The target is a divalent cation tolerance protein from Desulfocapsaceae, and the binder is an antibody Fv.

Target sequence: MEEPILISTTFERQEHAEELANSLLKRRLVACAQIQGPIKSMYWWKDSIAESVEFVLTVKTFGELYSEVEATVLAEHPYDVPEIIAEPIVHVSAGYLAWMQGEIRG

Starting design, heavy then light variable domain: VH: QVQLQQPGAELVKPGTSMKLSCKASGYNFDIYRLHWVKQRPGQGLEWIGMINPRADATKYNENFKSKATLTVDKSSSTAYMQFSSLTSEDSAVYYCVRFDNFRGAPHGGFAYWGQGTTLTVSS VL: DIVLTQSPASLAVSLGQRATISCRASESLKSDDNNYLHWYQQKPGQPPKLLIFRASRLESGIPVRFSGSGSRTDFTLTINPVEADDVATYYCHQTLTEPGTFGSGTKLEIK

Predicted complex (target, then binder):
């Protein structure tokens, strides 16, 4: 497996974050899913700063699975243009890394 | 700017099948979901279903699962709704519509509407 | 399916006065502090036009004399002051649960 990564995306409803988290876990594409919120999101939209309340889904997986996670998110996410970003996990404890490797299909 | 172009009227006989078109422009067709809505005179508006071009995935209102099939042609940025075996109850105006569900989902309604196709099923 | 009941079915209002249109849902439309109820205006021969989304948010380009209020099951569209251009049928719409459903409409006329 390639290096461990975090992938994050956001939702307007916690229920949607939970549904996608369950889908990714059941497919064994991710070892862990964490949901945080509510958060305030601020962003440019139609030449104005828009605000919304969102929930963040963060999943832990490996770089070789990024494309499958991205494809699943794009297919199942309620937004047409969801945030999908990955960050490297630069350090992880050995026991936790072994657990992640054991839970993921590939 | 987002535009959804539909033919204005179609006249067909009962028992035939028919494909209504919706040509999209002004946005990336492959990314955004497209929905269809039926409006009968005096009976209001009904959601028919949705197609996600990116995933080649559809969802249908249970009432329309056996009546309508949604497809897309990405090369022409065109969505289609095909009817199985038309009846007089299918006479209505049909709209293709799109949410404005960009990141941060501050918009939850159908912001973009085609002009609608008036389908008349006449014996 | 969530049933939306609009009242009145039709309404006649003098120019410059206030119009109030009600939409009642058979179930709460609230999830995580958002109410998934939207309002549309439809003029004869035209598609519906989005006025208000998420109960109270004004769509871009819609005059401020349109406003929405309410929560959970009871929602109101207010037009104040009413202008001649407002002659139309108004629909509420919910997107909390599939299938999304519409109210039966309220026809606004000038008295």
């Amino acid at each position: 497996m390639e290096e461990p990564i975090l992938i994050s995306t956001t939702f307007e409803r916690q229920e949607h974050a939970e549904e996608l988290a369950n889908s990714l876990l059941k497919r064994r594409l991710v070892a862990c899913a964490q949901i945080q919120g509510p958060i305030k999101s601020m962003y440019w939209w139609k030449d104005s700063i828009a605000e919304s309340v969102e929930f963040v889904l963060t999943v832990k997986t490996f770089g070789e699975l990024y494309s499958e996670v991205e494809a699943t998110v794009l297919a199942e996410h309620p937004y047409d243009v969801p945030e999908i970003i990955a960050e490297p996990i630069v350090h992880v404890s050995a026991g936790y890394l072994a657990w992640m490797q054991g839970e993921i299909r590939g | 700017q987002v535009q959804l172009q539909q033919p204005g009227a179609e006249l067909v006989k009962p028992g035939t099948s028919m494909k209504l078109s919706c040509k999209a422009s002004g946005y990336n067709f492959d990314i955004y979901r497209l929905h269809w809505v039926k409006q009968r005179p005096g009976q209001g508006l009904e959601w028919i279903g949705m197609i996600n071009p990116r995933a080649d995935a559809t969802k249908y209102n249970e009432n329309f699962k056996s009546k309508a099939t949604l497809t897309v042609d990405k090369s022409s940025s065109t969505a289609y709704m095909q009817f199985s075996s038309l009846t007089s109850e299918d006479s209505a105006v049909y709209y293709c519509v799109r949410f404005d569900n960009f990141r941060g989902a501050p918009h939850g309604g159908f912001a973009y509407w085609g002009q609608g196709t008036t389908l008349t099923v006449s014996s | 399916d969530i049933v939306l009941t609009q009242s009145p079915a039709s309404l006649a209002v003098s120019l410059g006065q206030r119009a109030t249109i009600s939409c009642r849902a058979s179930e709460s439309l609230k999830s995580d502090d958002n109410n998934y109820l939207h309002w549309y205006q439809q003029k004869p021969g035209q598609p519906p036009k989005l006025l208000i989304f998420r109960a109270s948010r004004l769509e871009s380009g819609i005059p401020v004399r349109f406003s929405g209020s309410g929560s959970r099951t009871d929602f109101t569209l207010t037009i104040n002051p009413v202008e001649a251009d407002d002659v139309a049928t108004y629909y509420c719409h919910q997107t909390l649960t599939e299938p999304g459903t519409f109210g039966s409409g309220t026809k606004l006329e000038i008295k």

Nothing here was tested at the bench: the structures, and every effect on binding, are a model's predictions. Binder residues carry the prefix H: or L: and are numbered sequentially along each chain; residues without a prefix belong to the target.

The first candidate carried H:Y32L/H:F99Q/H:N101G/H:R103Q, one mutation in CDR-H1 and three in CDR-H3. It was predicted to leave the stability of the complex essentially unchanged, so the starting design remained the best design so far. H:Y32 had touched D80 and V81; leucine kept only D80. H:F99 had made slight contact with D80, and glutamine made none. H:N101G gave up a backbone-to-backbone hydrogen bond with D80. H:R103 had paired with E83 and rested on Y79; glutamine lost the charge pair but kept Y79, reached V81 and formed backbone bonds with D80 and V81. Those new bonds may have offset the losses.

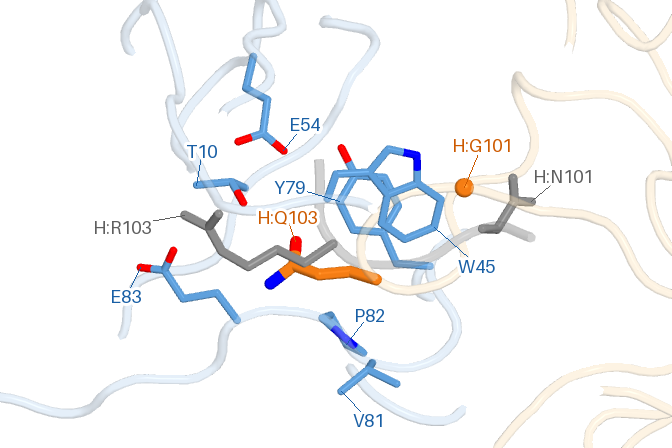
H:R103Q and H:N101G near W45, E54, Y79, V81 and E83, with old side chains in gray, new ones in orange and target residues in blue. The close-ups each come from a single predicted structure, whose polar contacts are dashed; only those that persist from model to model count as bonds in the text.

The second candidate combined H:D100E/H:F102V/H:G104Y in CDR-H3 with L:L96P in CDR-L3. It was predicted to strongly destabilize the complex and was dropped. In the best design so far, H:D100 paired with K46, H:F102 lay against W45 and V81, H:G104 made backbone bonds to Y43 and S52, and L:L96 made one to R13. The variant could not be placed reliably, so its own contacts cannot be read. One possible factor is the bulk of tyrosine where glycine had been, but the four mutations were not separated.

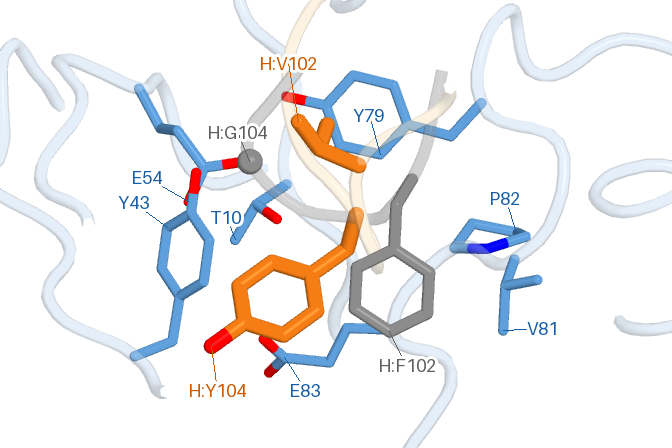
H:G104Y and H:F102V near Y43, E54, Y79 and V81, with the variant laid onto the earlier design's pose.

The third candidate returned to two of those CDR-H3 positions with H:F102G/H:G104P. The predicted stability hardly moved, and the best design so far stayed in place. Glycine at 102 lost nearly all of phenylalanine's contact with W45 and V81. Proline at 104 gave up the backbone bonds to Y43 and S52 but lay against Y43 itself. That new contact with an aromatic residue may have made up for part of what was lost.

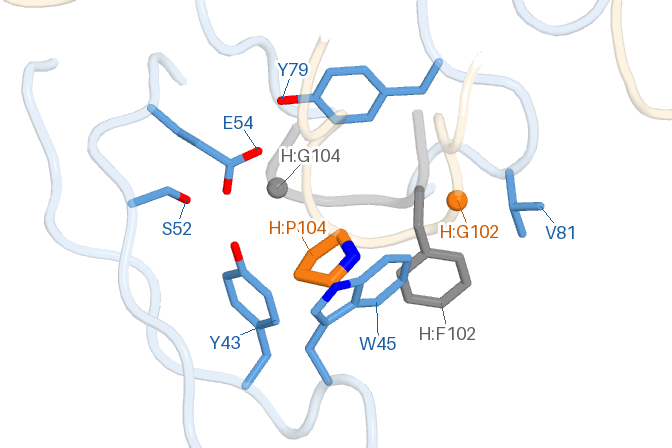
H:G104P and H:F102G near Y43, W45, S52, Y79 and V81.

The fourth candidate paired H:G104N with L:R54A in CDR-L2. It too was predicted to be about as stable as the best design so far, which was kept. Asparagine retained the backbone bonds to Y43 and S52, and its side chain added a hydrogen bond to T10 and contact with Y43 and E54. Alanine at L:54 lost arginine's salt bridge with E12, while the backbone of H:H107 gained a bond to that same glutamate. Gains and losses plausibly cancelled.

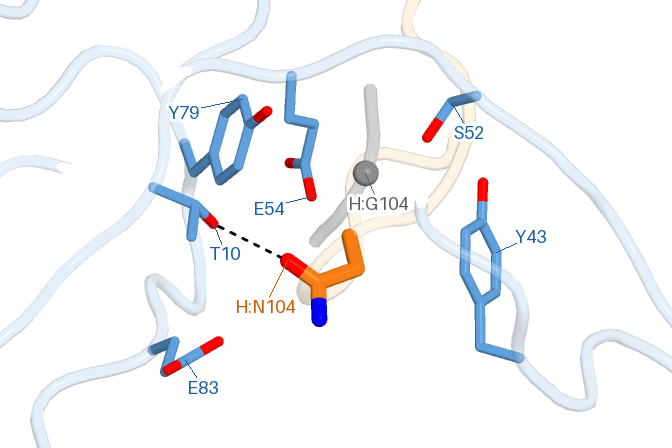
H:G104N near T10, Y43, S52 and E54.

The fifth candidate carried H:R54W in CDR-H2, H:R103S/H:P106G in CDR-H3 and L:D32N in CDR-L1. It was predicted to destabilize the complex and was not carried forward. The originals had touched L74 (H:R54), Y79 and E83 (H:R103), Y43 (H:P106) and F55 (L:D32). The model gave no trustworthy placement for the variant, so the new contacts are unknown. Serine cannot pair with E83 as arginine did, but glutamine could not either, and the candidate carrying it held level. The cause stays open.

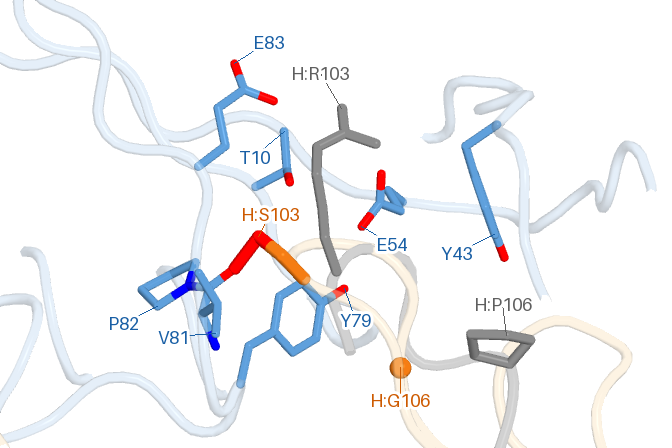
H:R103S and H:P106G near Y43, E54, Y79, V81 and E83.

The sixth candidate combined H:R33S, H:R54I, H:D100N and L:E59R. It was predicted to strongly destabilize the complex and was set aside. H:R33, in CDR-H1, had been a hub: its side chain bonded to the backbone of H77 and Y79 and paired with D80, while its own backbone also bonded to D80. H:R54 touched L74, H:D100 paired with K46, and L:E59 lay near K46. The variant's pose was again unreliable. Serine is short and uncharged, so it probably could not replace what arginine did at H:33, though three other mutations came with it.

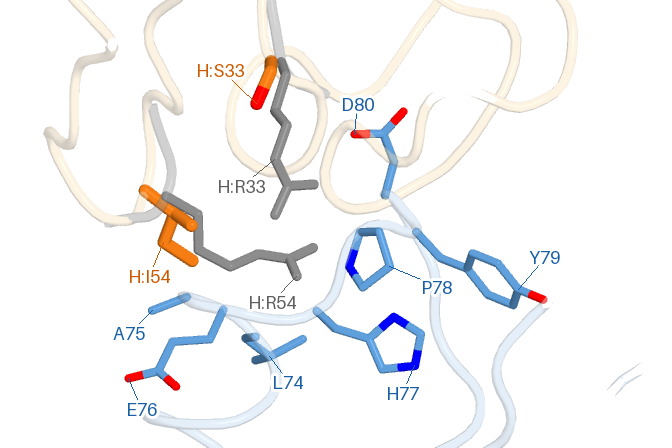
H:R33S and H:R54I near L74, H77, P78, Y79 and D80, with the variant laid onto the earlier design's pose.

The seventh candidate carried H:F102L/H:G104P/H:A105G and L:L96F. It was predicted to stabilize the complex and became the best design so far. The binder shifted on the target. H:L102 gave up phenylalanine's side-chain contacts but made a backbone bond to W45. H:P104 now lay against V81 and shared a backbone-to-backbone bond with it, in place of glycine's bonds to Y43 and S52. H:G105 made only light contacts. L:F96 kept the backbone bond to R13 and added side-chain contact with it. Elsewhere, H:N52 gained a bond to the backbone of L74, and H:R103 exchanged E83 for E54. Phenylalanine's larger surface may have helped, but no single mutation can be credited; H:G104P had already appeared in a candidate that gained nothing.

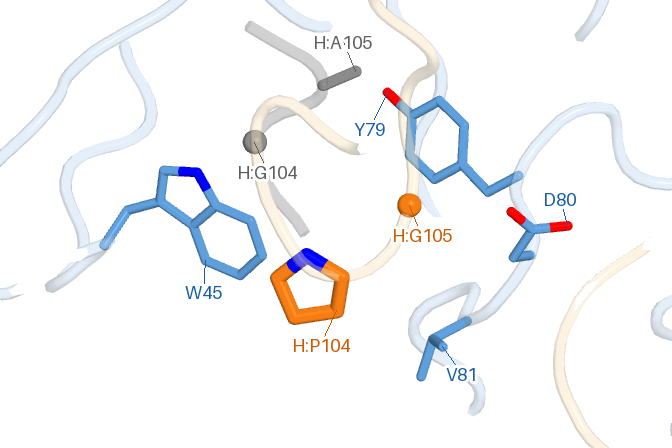
H:G104P and H:A105G near W45, Y79, D80 and V81, with the old binder laid onto the new pose.

The eighth candidate changed this new best with H:A55P, H:R103K, L:D32A and L:F96I. It was predicted to strongly destabilize the complex and was rejected. Proline at H:55 touched L74 as well as A75. Lysine at H:103 lost arginine's salt bridge with E54 and its hydrogen bonds to Y43 and S52, touching V81 instead. L:A32 lost F55, and L:I96 kept the backbone bond to R13 but not the side-chain contact. Two unmutated residues also lost bonds: H:P104 to V81 and H:H107 to D80. Those last losses may have weighed most.

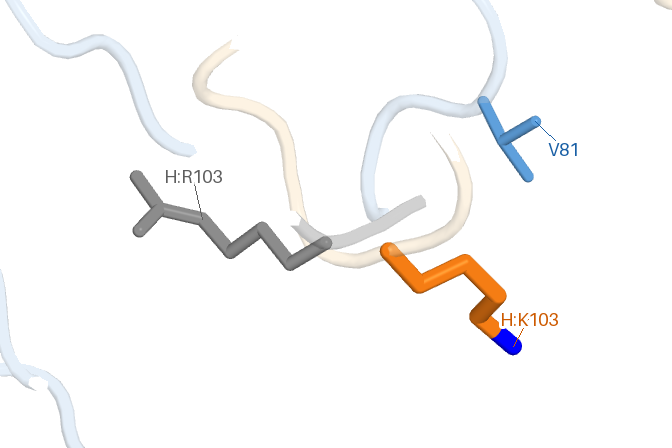
H:R103K near V81, with the old binder laid onto the new pose.

The ninth candidate was H:R33K/H:R103G. It was predicted to stabilize the complex further and replaced the best design so far. Lysine's side chain bonded to the backbone of H77, P78 and Y79, and the bond from its own backbone to D80 survived, although the salt bridge with D80 was no longer modelled. Glycine at H:103 gave up arginine's bonds to Y43 and S52 and its pairing with E54. Meanwhile H:A55 reached L74, H:A57 touched A75 and H:P104 added Y43. Lysine's length and positive charge probably suit this loop, but the two mutations were never tried apart.

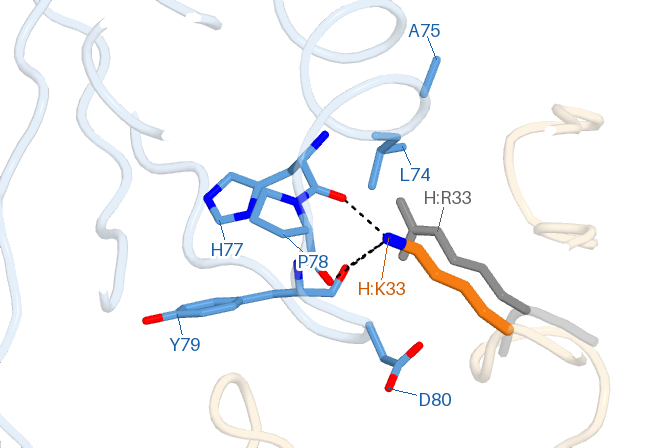
H:R33K near L74, H77, P78, Y79 and D80.

The tenth candidate carried H:Y32R, H:A55R, H:G105Y and L:D32Y. It was predicted to strongly destabilize the complex, so the best design so far stood. H:R32 kept D80 but lost V81. H:Y105 gained Y43, and L:Y32 spread over P38, V53 and F55. H:R55 touched A71 and A75 but came close to R27, lost L74, and may have been penalized by the repulsion between two positive charges. The binder also shifted, and H:N101 lost its contacts with W45.

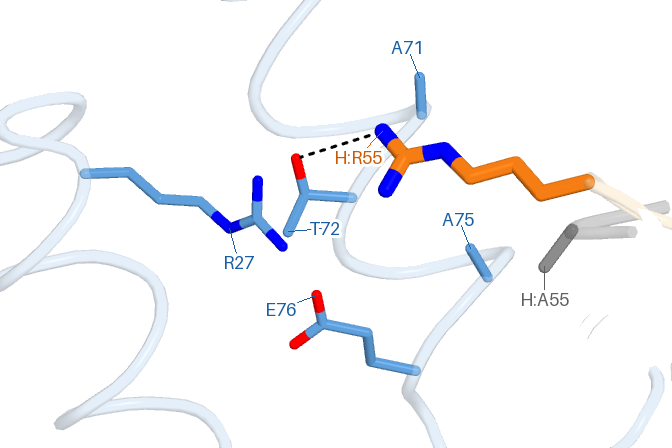
H:A55R near R27, A71, A75 and E76, with the old binder laid onto the new pose.

The eleventh candidate combined H:G103Y/H:H107F with L:D32L/L:Y36D. It was predicted to strongly destabilize the complex and was not kept. H:Y103 touched V81, and L:L32 covered P38, V53 and F55. H:F107 rested on P78 and Y79 but lost histidine's hydrogen bond to D80. L:Y36 had bonded to E12 and touched R13; aspartate put a negative charge near E12, and that repulsion may have contributed.

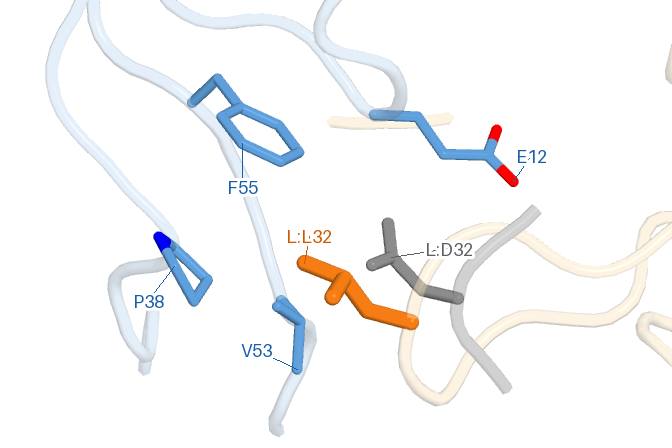
L:D32L near E12, P38, V53 and F55.

The twelfth candidate carried H:I31L, H:L102Y/H:P104D and L:F96L. It was predicted to strongly destabilize the complex, leaving the best design so far unchanged. H:L31 touched V81, H:Y102 gained firm contact with Y43 and W45, and L:L96 kept its hold on R13. H:P104, however, had lain against Y43, W45 and V81 and bonded to V81's backbone. Aspartate lost all of that and sat near E54 and E83, where like charges probably repelled.

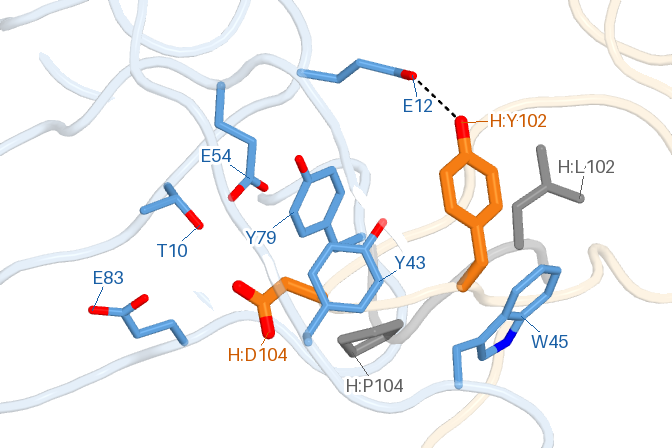
H:P104D and H:L102Y near E12, Y43, W45, E54 and E83.

The thirteenth candidate carried H:I31M, H:N101L/H:G105D and L:Y36R. It was predicted to strongly destabilize the complex and was discarded. H:M31 touched V81, and L:R36 formed a salt bridge with E12, an apparently favorable exchange. H:N101 had bonded to W45 and D80; leucine lost both bonds and most of the contact with W45. H:D105 touched Y79 but approached E54. Leucine's nonpolar side chain cannot replace asparagine's hydrogen bonding, which may be part of the reason.

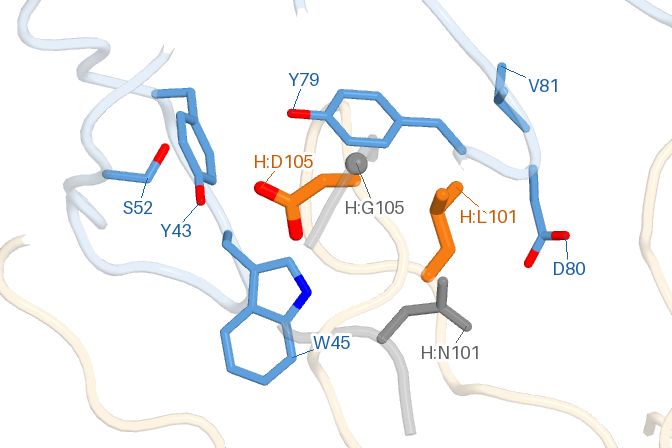
H:N101L and H:G105D near Y43, W45, Y79, D80 and V81.

The fourteenth candidate combined H:A55I, H:P106A, L:R54A and L:F96L. It was predicted to strongly destabilize the complex and went no further. H:I55 kept A75 but lost L74. H:A106 replaced proline's contact with E12 by a backbone bond to it and touched Y79. L:A54 lost the salt bridge with E12, while L:L96 held R13 as before. The binder shifted, and H:N101 lost its bond to D80. The contacts do not show which change mattered most.

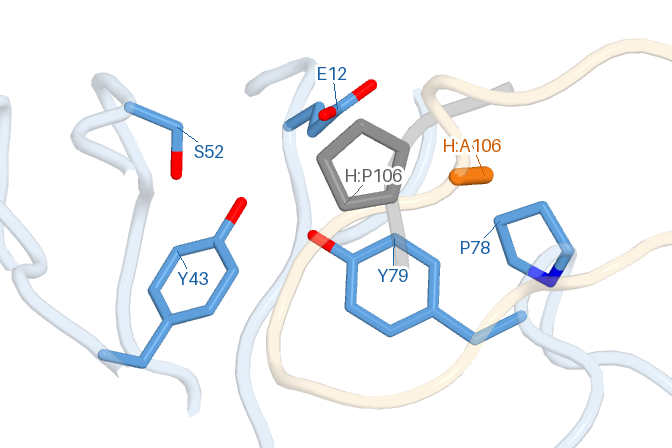
H:P106A near E12, Y43, P78 and Y79.

The fifteenth candidate carried H:K59R with L:S31N/L:D32Y/L:Y36F. It was predicted to destabilize the complex, and the best design so far was retained. H:R59 lost a faint contact with E76. L:N31 kept R13 and added a bond to the backbone of E12, and L:Y32 again covered P38, V53 and F55. L:F36 still touched E12 but lost R13 and the hydrogen bond to E12. Phenylalanine lacks tyrosine's hydroxyl, which plausibly explains that lost bond.

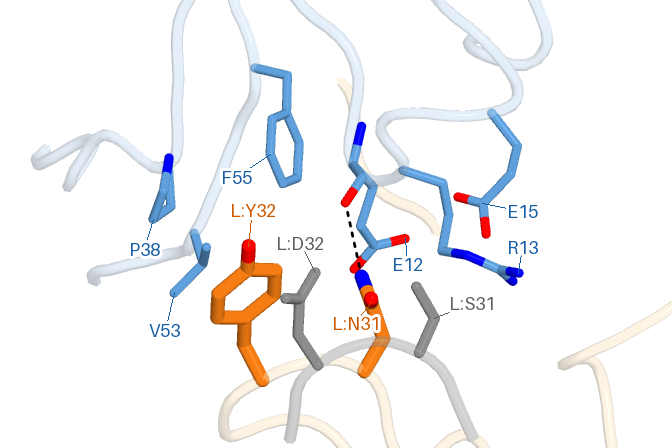
L:D32Y and L:S31N near E12, R13, P38, V53 and F55.

The sixteenth candidate was H:H107G/L:S31D. It was predicted to strongly destabilize the complex and was not adopted. L:D31 still touched R13, and H:P106 gained Y79. Glycine has no side chain, so histidine's hydrogen bond to D80 disappeared. That loss is a likely contributor, though L:S31D was not tested alone.

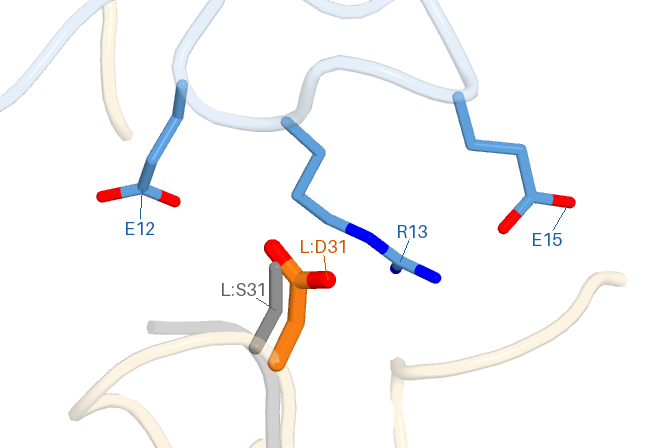
L:S31D near E12, R13 and E15.

The best design overall was therefore the ninth candidate, H:R33K/H:F102L/H:R103G/H:G104P/H:A105G/L:L96F relative to the start, and it was predicted to be far more stable in complex than the starting design.

Final design, heavy then light variable domain: VH: QVQLQQPGAELVKPGTSMKLSCKASGYNFDIYKLHWVKQRPGQGLEWIGMINPRADATKYNENFKSKATLTVDKSSSTAYMQFSSLTSEDSAVYYCVRFDNLGPGPHGGFAYWGQGTTLTVSS VL: DIVLTQSPASLAVSLGQRATISCRASESLKSDDNNYLHWYQQKPGQPPKLLIFRASRLESGIPVRFSGSGSRTDFTLTINPVEADDVATYYCHQTFTEPGTFGSGTKLEIK

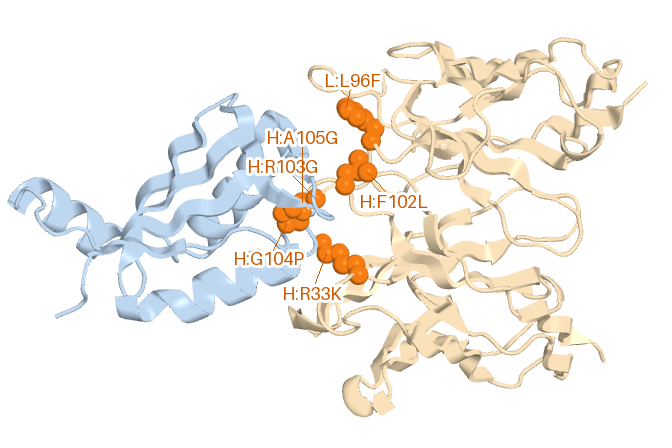
The whole final complex, with the target in pale blue, the binder in pale orange and the side chains that differ from the start as orange spheres.

For this target, the predictions favor a binder that grips the loop from H77 to V81 with hydrogen bonds. At H:33 they favor a long, positively charged side chain, and lysine was part of the best design. H:N101 and H:H107 add polar contacts to D80, and candidates that lost the histidine bond fared badly. At H:104, proline suits the surface formed by Y43, W45 and V81, while at H:103 glycine was accepted and larger residues brought no gain. H:A55 is best left small beside L74 and A75: proline, arginine and isoleucine all appeared in strongly destabilized candidates.

On the light chain, L:Y36 and L:F96 hold E12 and R13, and tyrosine's combination of ring and hydroxyl was not matched by aspartate, arginine or phenylalanine. L:D32 is best kept beside F55, since none of its replacements appeared in an improved candidate. L:R54 pairs with E12, but its loss was tolerated once. The clearest things to avoid are negative charge near E12, E54 or E83 and positive charge near R27. Most of these mutations were tried in groups, so these preferences are leads, not settled rules.